The target is a ChrR-like cupin domain-containing protein from Verrucomicrobiota.

Target sequence: MFPYVALSKDKKWMPGPYSGVELMVLHKNEQTGGVTVLRKFAAGTTVPAHVHPQANETAFILSGEWEESGVVYSQGTCFFAPKGEQHGPHIALTEVISLTAFDGPLTVV

Starting minibinder sequence: GIEVELLYEDEDNFWLEIEFDGIRIVIFDPNIPKLLRDYDVKVPKDSDLEIEVDVEKKGNIWHVKIEIEAKNKKGRKKKLEIEQEVPELNQ

Predicted structure:
């Protein structure tokens, strides 16, 4: 039996750190400061280059078309950004939904 | 100057935004709302919450220290300390 179950249909979207980006918090790990979220990117959203100094980021595309450096990625793609390593810019060519896990506090710089 | 803002969405979802010297830091730390719940602090309506931010540049790295202090209705205090190292962006 899983001690935690979150149904995304029961959660709400809230503004993220950039225009065009929303977050839905699925799980919070109070021991590490980590979070598991869905992210929704409005079509046409550009995410500037950024770094997460306190957490590794694992992201998995659930739907939509995501462009990075001229390459388009879609459903089933897994991205990993090591702690402190700059990544981006990113472009959502369509609305993009991704599942993202941070293994420490989500800090965006 | 240092600008600090707590971006409140609901009782369990707070974003701390810090701006200084052209740098923007946005923090989503589950321990911030946990501190507030544990001490029955209601943001933005409650004066029992204090946030202090200190920044210091050492070489090409900014050291950011954040202290969040909550006081419960019995007068007991608890402090959450967050420390960040932010490299200077090369432009």
């Amino acid at each position: 039996m899983f001690p935690y179950v979150a149904l995304s249909k029961d959660k709400k979207w809230m503004p993220g750190p950039y225009s065009g980006v929303e977050l839905m918090v699925l799980h919070k790990n109070e021991q590490t400061g980590g979070v598991t979220v869905l992210r929704k990117f409005a079509a046409g959203t550009t995410v500037p280059a950024h770094v997460h100094p306190q957490a590794n980021e694992t992201a998995f595309i659930l739907s939509g078309e995501w462009e990075e450096s001229g390459v388009v990625y879609s459903q089933g793609t897994c991205f990993f950004a090591p702690k402190g390593e700059q990544h981006g810019p990113h472009i959502a060519l369509t609305e993009v939904i991704s599942l993202t896990a941070f293994d420490g506090p989500l800090t965006v710089v | 100057g240092i600008e600090v803002e707590l971006l409140y969405e609901d009782e369990d979802n707070f974003w701390l935004e810090i701006e200084f010297d052209g740098i923007r830091i946005v923090i989503f730390d589950p321990n911030i709302p946990k501190l507030l719940r544990d001490y029955d602090v209601k943001v933005p309506k409650d004066s029992d919450l204090e946030i202090e931010v200190d920044v210091e540049k050492k070489g090409n790295i900014w050291h950011v220290k954040i202290e969040i202090e909550a006081k419960n209705k019995k007068g007991r205090k608890k402090k959450l300390e967050i420390e960040q190292e932010v490299p200077e962006l090369n432009q």

All structures and binding outcomes here are computed predictions, not measurements.

The predicted affinity of the p.Phe28Leu/p.Gln84Phe mutant comes out far ahead of the starting binder's. Leu28 keeps the backbone hydrogen bond to target Leu106, while its side chain shifts to target Met14. Phe84 gives up glutamine's hydrogen bonds to target Gln54 and Thr107 but lies against both and reaches Pro53, plausibly a good partner for an aromatic ring. Binder Asn90 also gains a backbone hydrogen bond to target Gln86. Both changes pass into the working design, the base for further mutants.

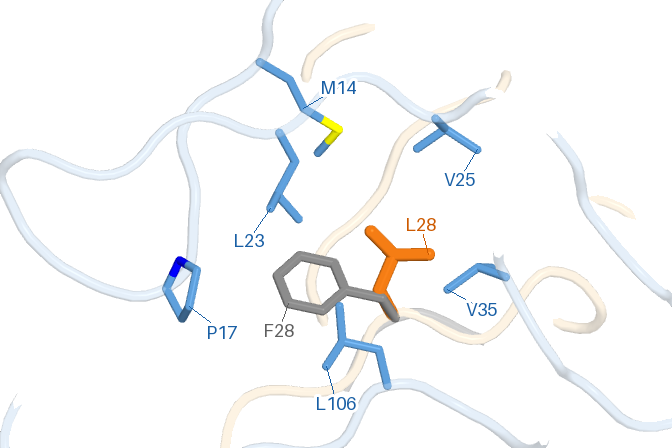
The p.Phe28Leu change, with the old side chain gray, the new one orange, and target residues including Met14 and Leu106 blue. Each close-up shows one of several predicted models, with close polar atoms joined by dashes; some don't hold up in repeat predictions, and the text doesn't count them.

The p.Asn13Met/p.Ile27Trp mutant is predicted to be a far worse binder than the working design. The new side chains keep their respective target partners, Met14 and Thr107, but binder Trp15 and Leu28 lose Met14, and binder Val26 loses target Val108. The added bulk may unsettle neighboring packing.

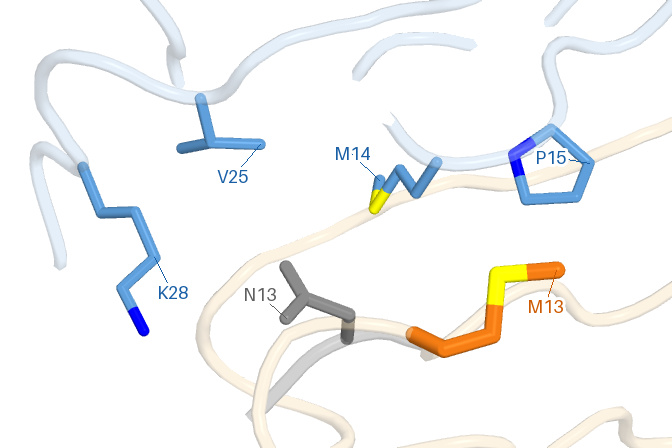
The p.Asn13Met change beside target Met14, Pro15, Val25 and Lys28.

If you make p.Asp29Asn/p.Phe84Tyr/p.Asn90His, predicted binding drops sharply. Tyr84 retains target Gln54 but loses Pro53 and Thr107, suggesting that its hydroxyl is hard to accommodate. Asn29 and His90 only graze target Pro105 and Gln86, respectively, so any of the three could contribute.

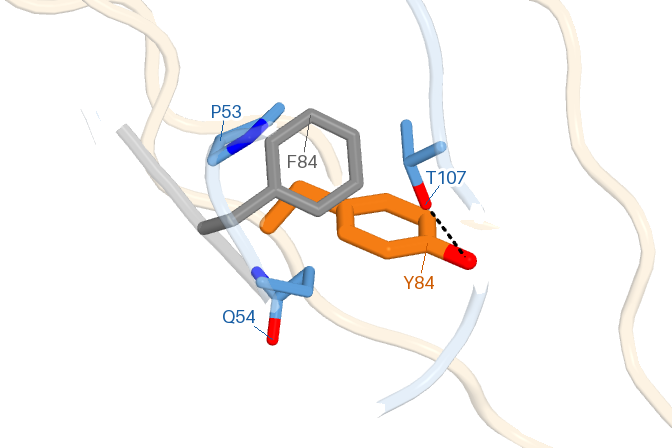
The p.Phe84Tyr change with target Pro53, Gln54 and Thr107.

For p.Asn13Met/p.Pro30Thr, the prediction is a large setback. Met13 adds target Val25, and Thr30 makes a backbone hydrogen bond to target Lys28, but binder Asp12 loses its own. Proline's contacts with target Gly33 and Val35 also vanish; its rigid ring may help seat the binder's helix.

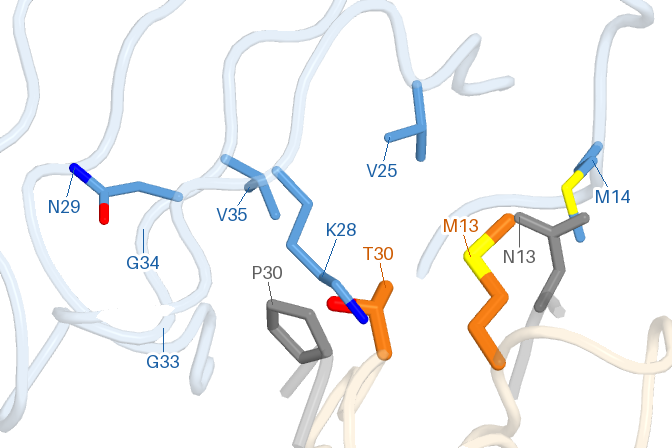
The p.Pro30Thr/p.Asn13Met changes near target Met14, Lys28, Gly33 and Val35.

Introduce p.Asp12Glu/p.Phe84Gly/p.Leu89Arg and you get a steep decline in modelled binding. Glu12 adds a salt bridge to target Lys28. However, Gly84 has no side chain to cover target Pro53, Gln54 and Thr107, and Arg89 abandons target Val51, Gln86 and Val109. The lost nonpolar packing probably outweighs the new charge pair.

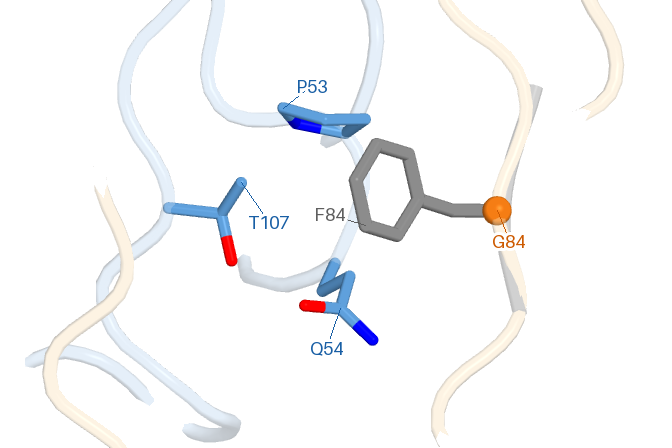
The p.Phe84Gly change with target Pro53, Gln54 and Thr107.

With p.Lys34Ile, the complex is expected to form less readily. Ile34 still touches target Glu30, but the salt bridge from binder Arg37 to that glutamate disappears. This lone change suggests that an acidic neighbor is better served by a flexible, positive side chain than by a branched hydrocarbon.

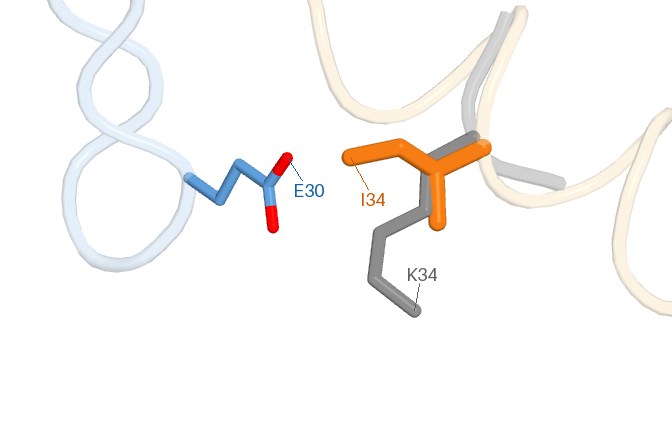
The p.Lys34Ile change beside target Glu30.

The computed affinity of p.Asp29Val/p.Ile82Val/p.Glu85Asp falls far behind the working design's. Val29 lets go of target Pro105, and binder Val26, Leu28 and Pro30 lose target Val108, Met14 and Lys28, respectively. Binder positions 82 and 85 hardly meet the target before or after, making position 29 the likeliest cause.

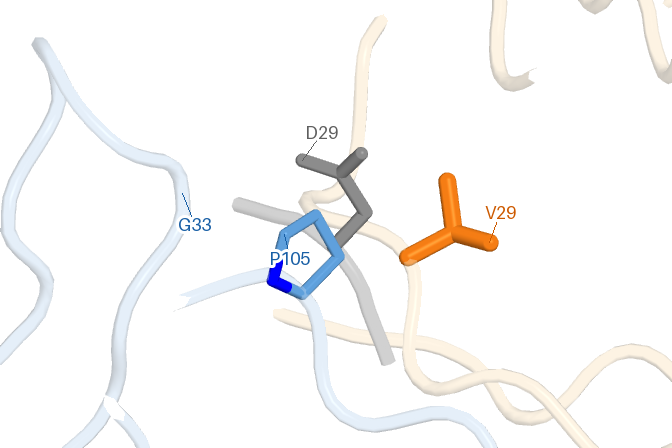
The p.Asp29Val change near target Gly33 and Pro105.

The p.Arg24Gly/p.Asp29Leu mutant is modelled as a much poorer binder than the working design. Glycine removes arginine's hydrogen bond to the backbone of target Pro17 and may loosen the binder strand. Leu29 loses target Pro105, with the same neighboring losses that accompany valine.

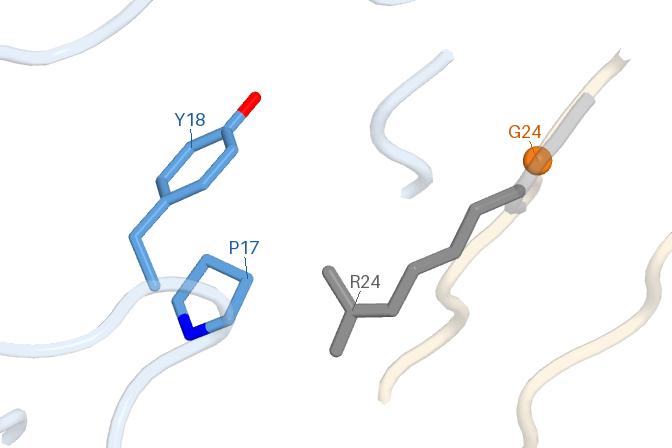
The p.Arg24Gly change beside target Pro17 and Tyr18.

If you make p.Leu28Phe/p.Asp29Asn/p.Glu88Ser, predicted binding goes down. Phe28 extends beyond target Met14 to Val25, Lys28 and Val35, Asn29 keeps target Pro105, and binder position 88 stays off the interface. Binder Asn90 loses its bond to target Gln86, but otherwise the contacts do little to explain the decline.

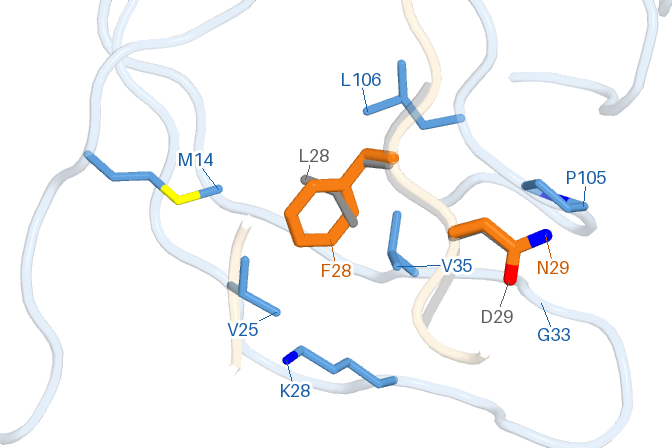
The p.Leu28Phe/p.Asp29Asn changes among target Met14, Val25, Val35 and Pro105.

The computed verdict on p.Trp15Ile/p.Ile27Leu/p.Leu89His is a setback. In the working design, Trp15 spans target Met14, Gly16, Pro17, Leu23 and Leu106 and hydrogen-bonds to the Pro15 backbone. Isoleucine, smaller and without a side-chain donor, keeps only Met14. Leu27 merely brushes target Thr107, and His89 disengages. A new salt bridge from binder Asp10 to target Lys12 apparently cannot compensate.

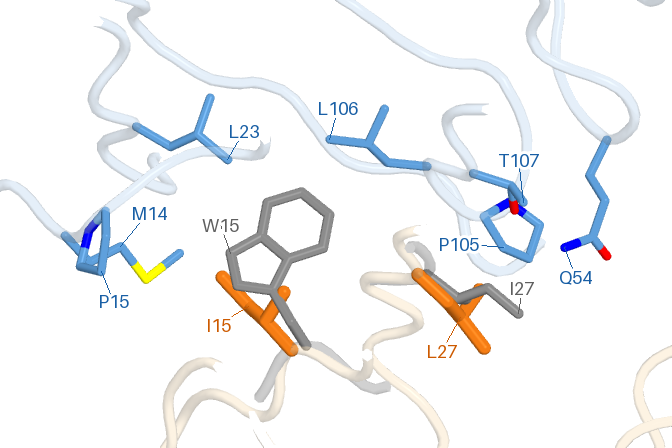
The p.Trp15Ile/p.Ile27Leu changes with target Met14, Leu23, Leu106 and Thr107.

Introduce p.Asn13Tyr/p.Pro30Tyr and the result is a large decline in predicted binding. Tyr13 adds target Val25 and Lys28, while Tyr30 adds hydrogen bonds to the target backbone at Asn29 and Gly33. Yet binder Asp12, Trp15 and Val26 lose contacts with target Lys28, Met14 and Val108, respectively, so the rings may crowd out existing interactions.

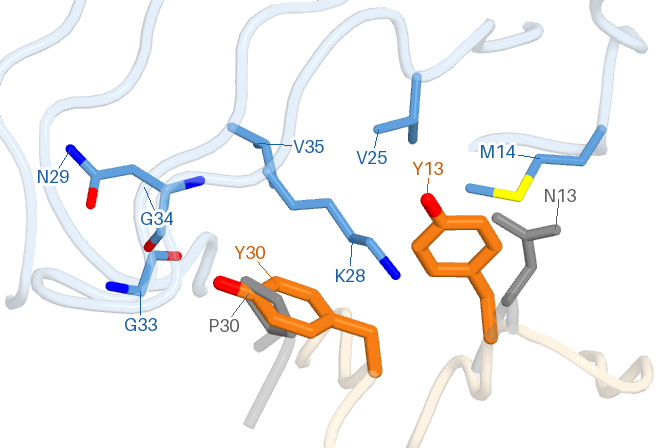
The p.Pro30Tyr/p.Asn13Tyr changes near target Met14, Lys28, Asn29 and Gly33.

With p.Arg24Ala/p.Lys34Leu/p.Phe84Trp, the complex is predicted to form far less readily. The replaced residues meet the target at Pro17, at Glu30 and around Pro53. The mutant cannot be placed reliably on the target, so contacts cannot show which change matters.

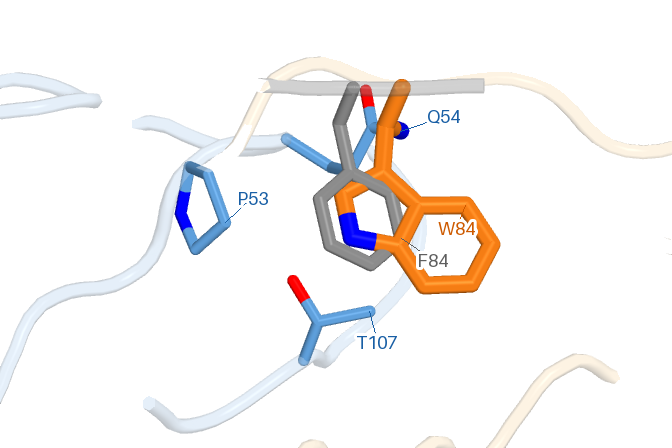
The p.Phe84Trp change with target Pro53, Gln54 and Thr107.

The modelled affinity of p.Ile25Tyr/p.Val86Ile trails the working design's by a wide margin. Both original side chains rest against target Val109, and enlarging them together may overfill that space. This is tentative, since the mutant's position on the target is uncertain.

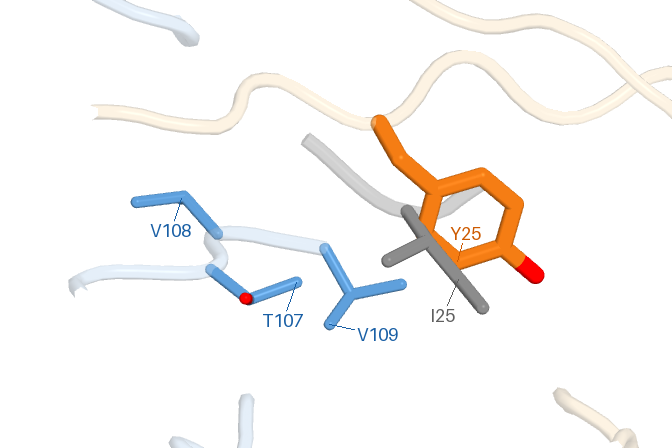
The p.Ile25Tyr change beside target Thr107, Val108 and Val109.

The p.Leu7Lys mutant is predicted to be a better binder than the working design. Neither side chain makes lasting contact with the target, so the effect seems indirect. In the nearby binder loop, Glu11 takes over Asp12's backbone hydrogen bond to target Lys28 and adds a salt bridge there, while Asp12 pairs with target Lys11. Lys7 joins the working design.

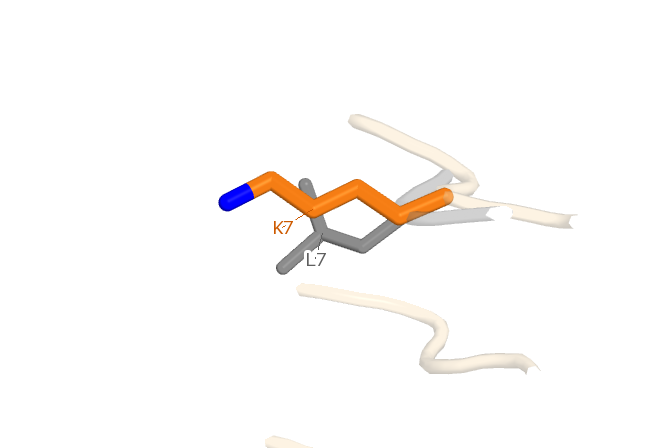
The p.Leu7Lys change, with no target residue close enough to draw.

If you make p.Phe84Ile, computed binding goes down. Isoleucine holds target Pro53 and Gln54 but misses Thr107, and binder Leu89 slips off target Gln86. Hydrophobicity alone seems insufficient here; the reach and flat shape of the phenyl ring probably matter too.

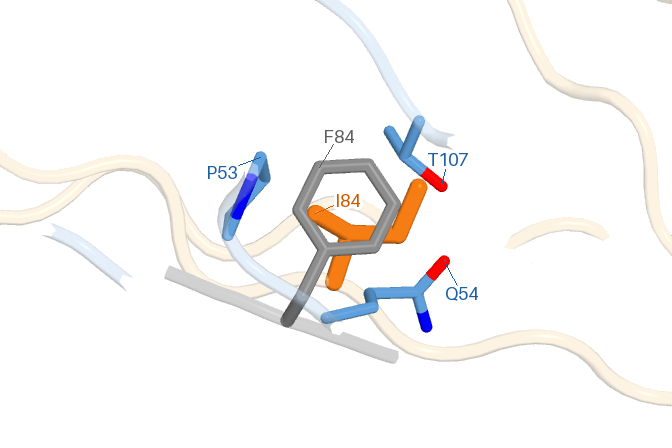
The p.Phe84Ile change with target Pro53, Gln54 and Thr107.

For p.Glu11Tyr/p.Trp15Tyr, the prediction is a major setback. Tyr11 keeps the backbone hydrogen bond to target Lys28 but, being uncharged, forfeits the salt bridge. Tyr15 retains only target Met14, as isoleucine does, suggesting that a single ring cannot stand in for the broad indole.

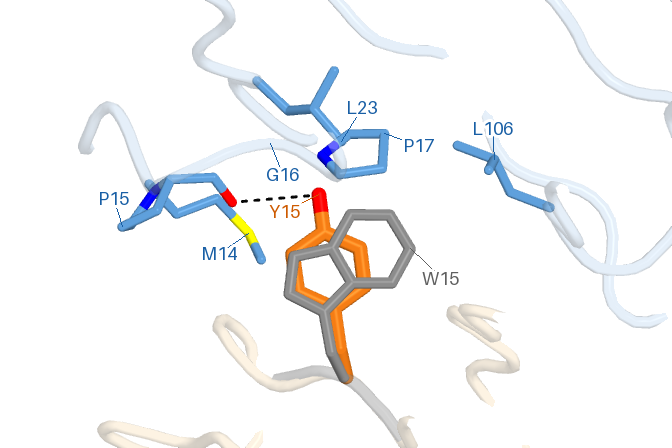
The p.Trp15Tyr change among target Met14, Pro15, Pro17, Leu23 and Leu106.

Introduce p.Leu28Phe/p.Asn31Arg/p.Asn90His and you get an improvement in predicted binding. Phe28 again adds target Val25, Lys28 and Val35. Arg31 trades a hydrogen bond to the backbone of target Glu30 for contact with Glu30 and Gly33, placing positive charge by the acid. His90 keeps the backbone bond to target Gln86. The gains seem to outweigh losses that include binder Asp12's salt bridge to target Lys11. All three enter the working design, though none earns sole credit: Phe28 and His90 each appear in a losing mutant too.

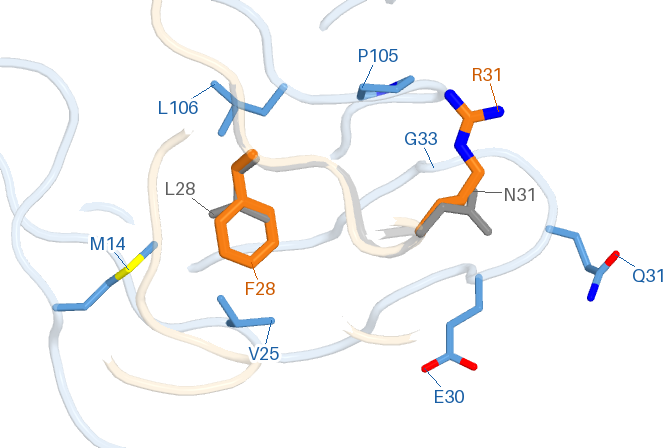
The p.Leu28Phe/p.Asn31Arg changes near target Met14, Val25, Glu30 and Gly33.

With p.Asp12Glu/p.Ile27Leu/p.Leu89Val, the complex is expected to form less readily. Glu12 bridges to target Lys11 as well as Lys28, and Leu27 keeps target Thr107. However, the shorter Val89 and binder Pro87 both lose target Val51, while binder Glu11 and His90 lose their backbone hydrogen bonds to the target. Leu89 may help hold the binder's tail in place.

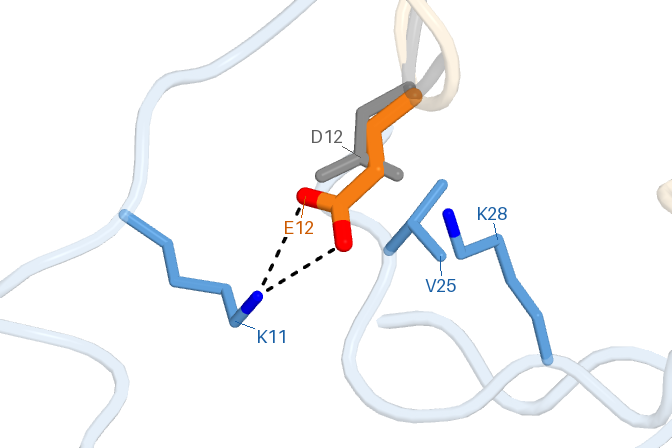
The p.Asp12Glu change beside target Lys11, Val25 and Lys28.

The best design overall carries p.Leu7Lys/p.Asn31Arg/p.Gln84Phe/p.Asn90His, with Phe28 restored, and is predicted to bind far better than the start, through a confidently modelled interface.

Final sequence: GIEVELKYEDEDNFWLEIEFDGIRIVIFDPRIPKLLRDYDVKVPKDSDLEIEVDVEKKGNIWHVKIEIEAKNKKGRKKKLEIEFEVPELHQ

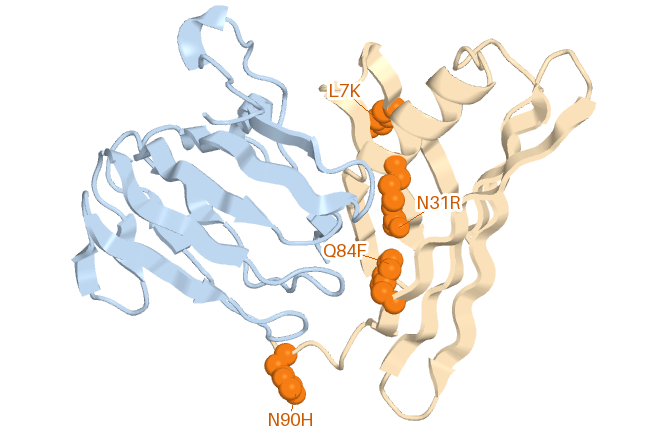
The final complex, with the target pale blue, the binder pale orange, and side chains that differ from the start as orange spheres.

The predictions favor a binder strand whose positions 26 and 28 pair with the target backbone at Val108 and Leu106, flanked by well-fitted nonpolar side chains. Binder Trp15 covers the target surface from Met14 to Pro17, Phe84 spans target Pro53, Gln54 and Thr107, Ile25 and Val86 meet target Val109, and Leu89 reaches target Val51. Binder position 28 accepts leucine or phenylalanine, depending on context.

Around this core, the predictions favor complementary charge: binder Glu11 and Asp12 toward target Lys28, and binder Arg31, Lys34 and Arg37 around target Glu30, with Lys7 helping from outside the interface. They also favor keeping binder Asn13, Arg24, Ile27, Asp29 and Pro30, although only positions 7, 34 and 84 are tested alone. They disfavor shrinking the nonpolar anchors, adding bulk at binder positions 13, 25, 27 or 30, placing hydrocarbon side chains at 29 or 34, and giving up packing for an extra salt bridge.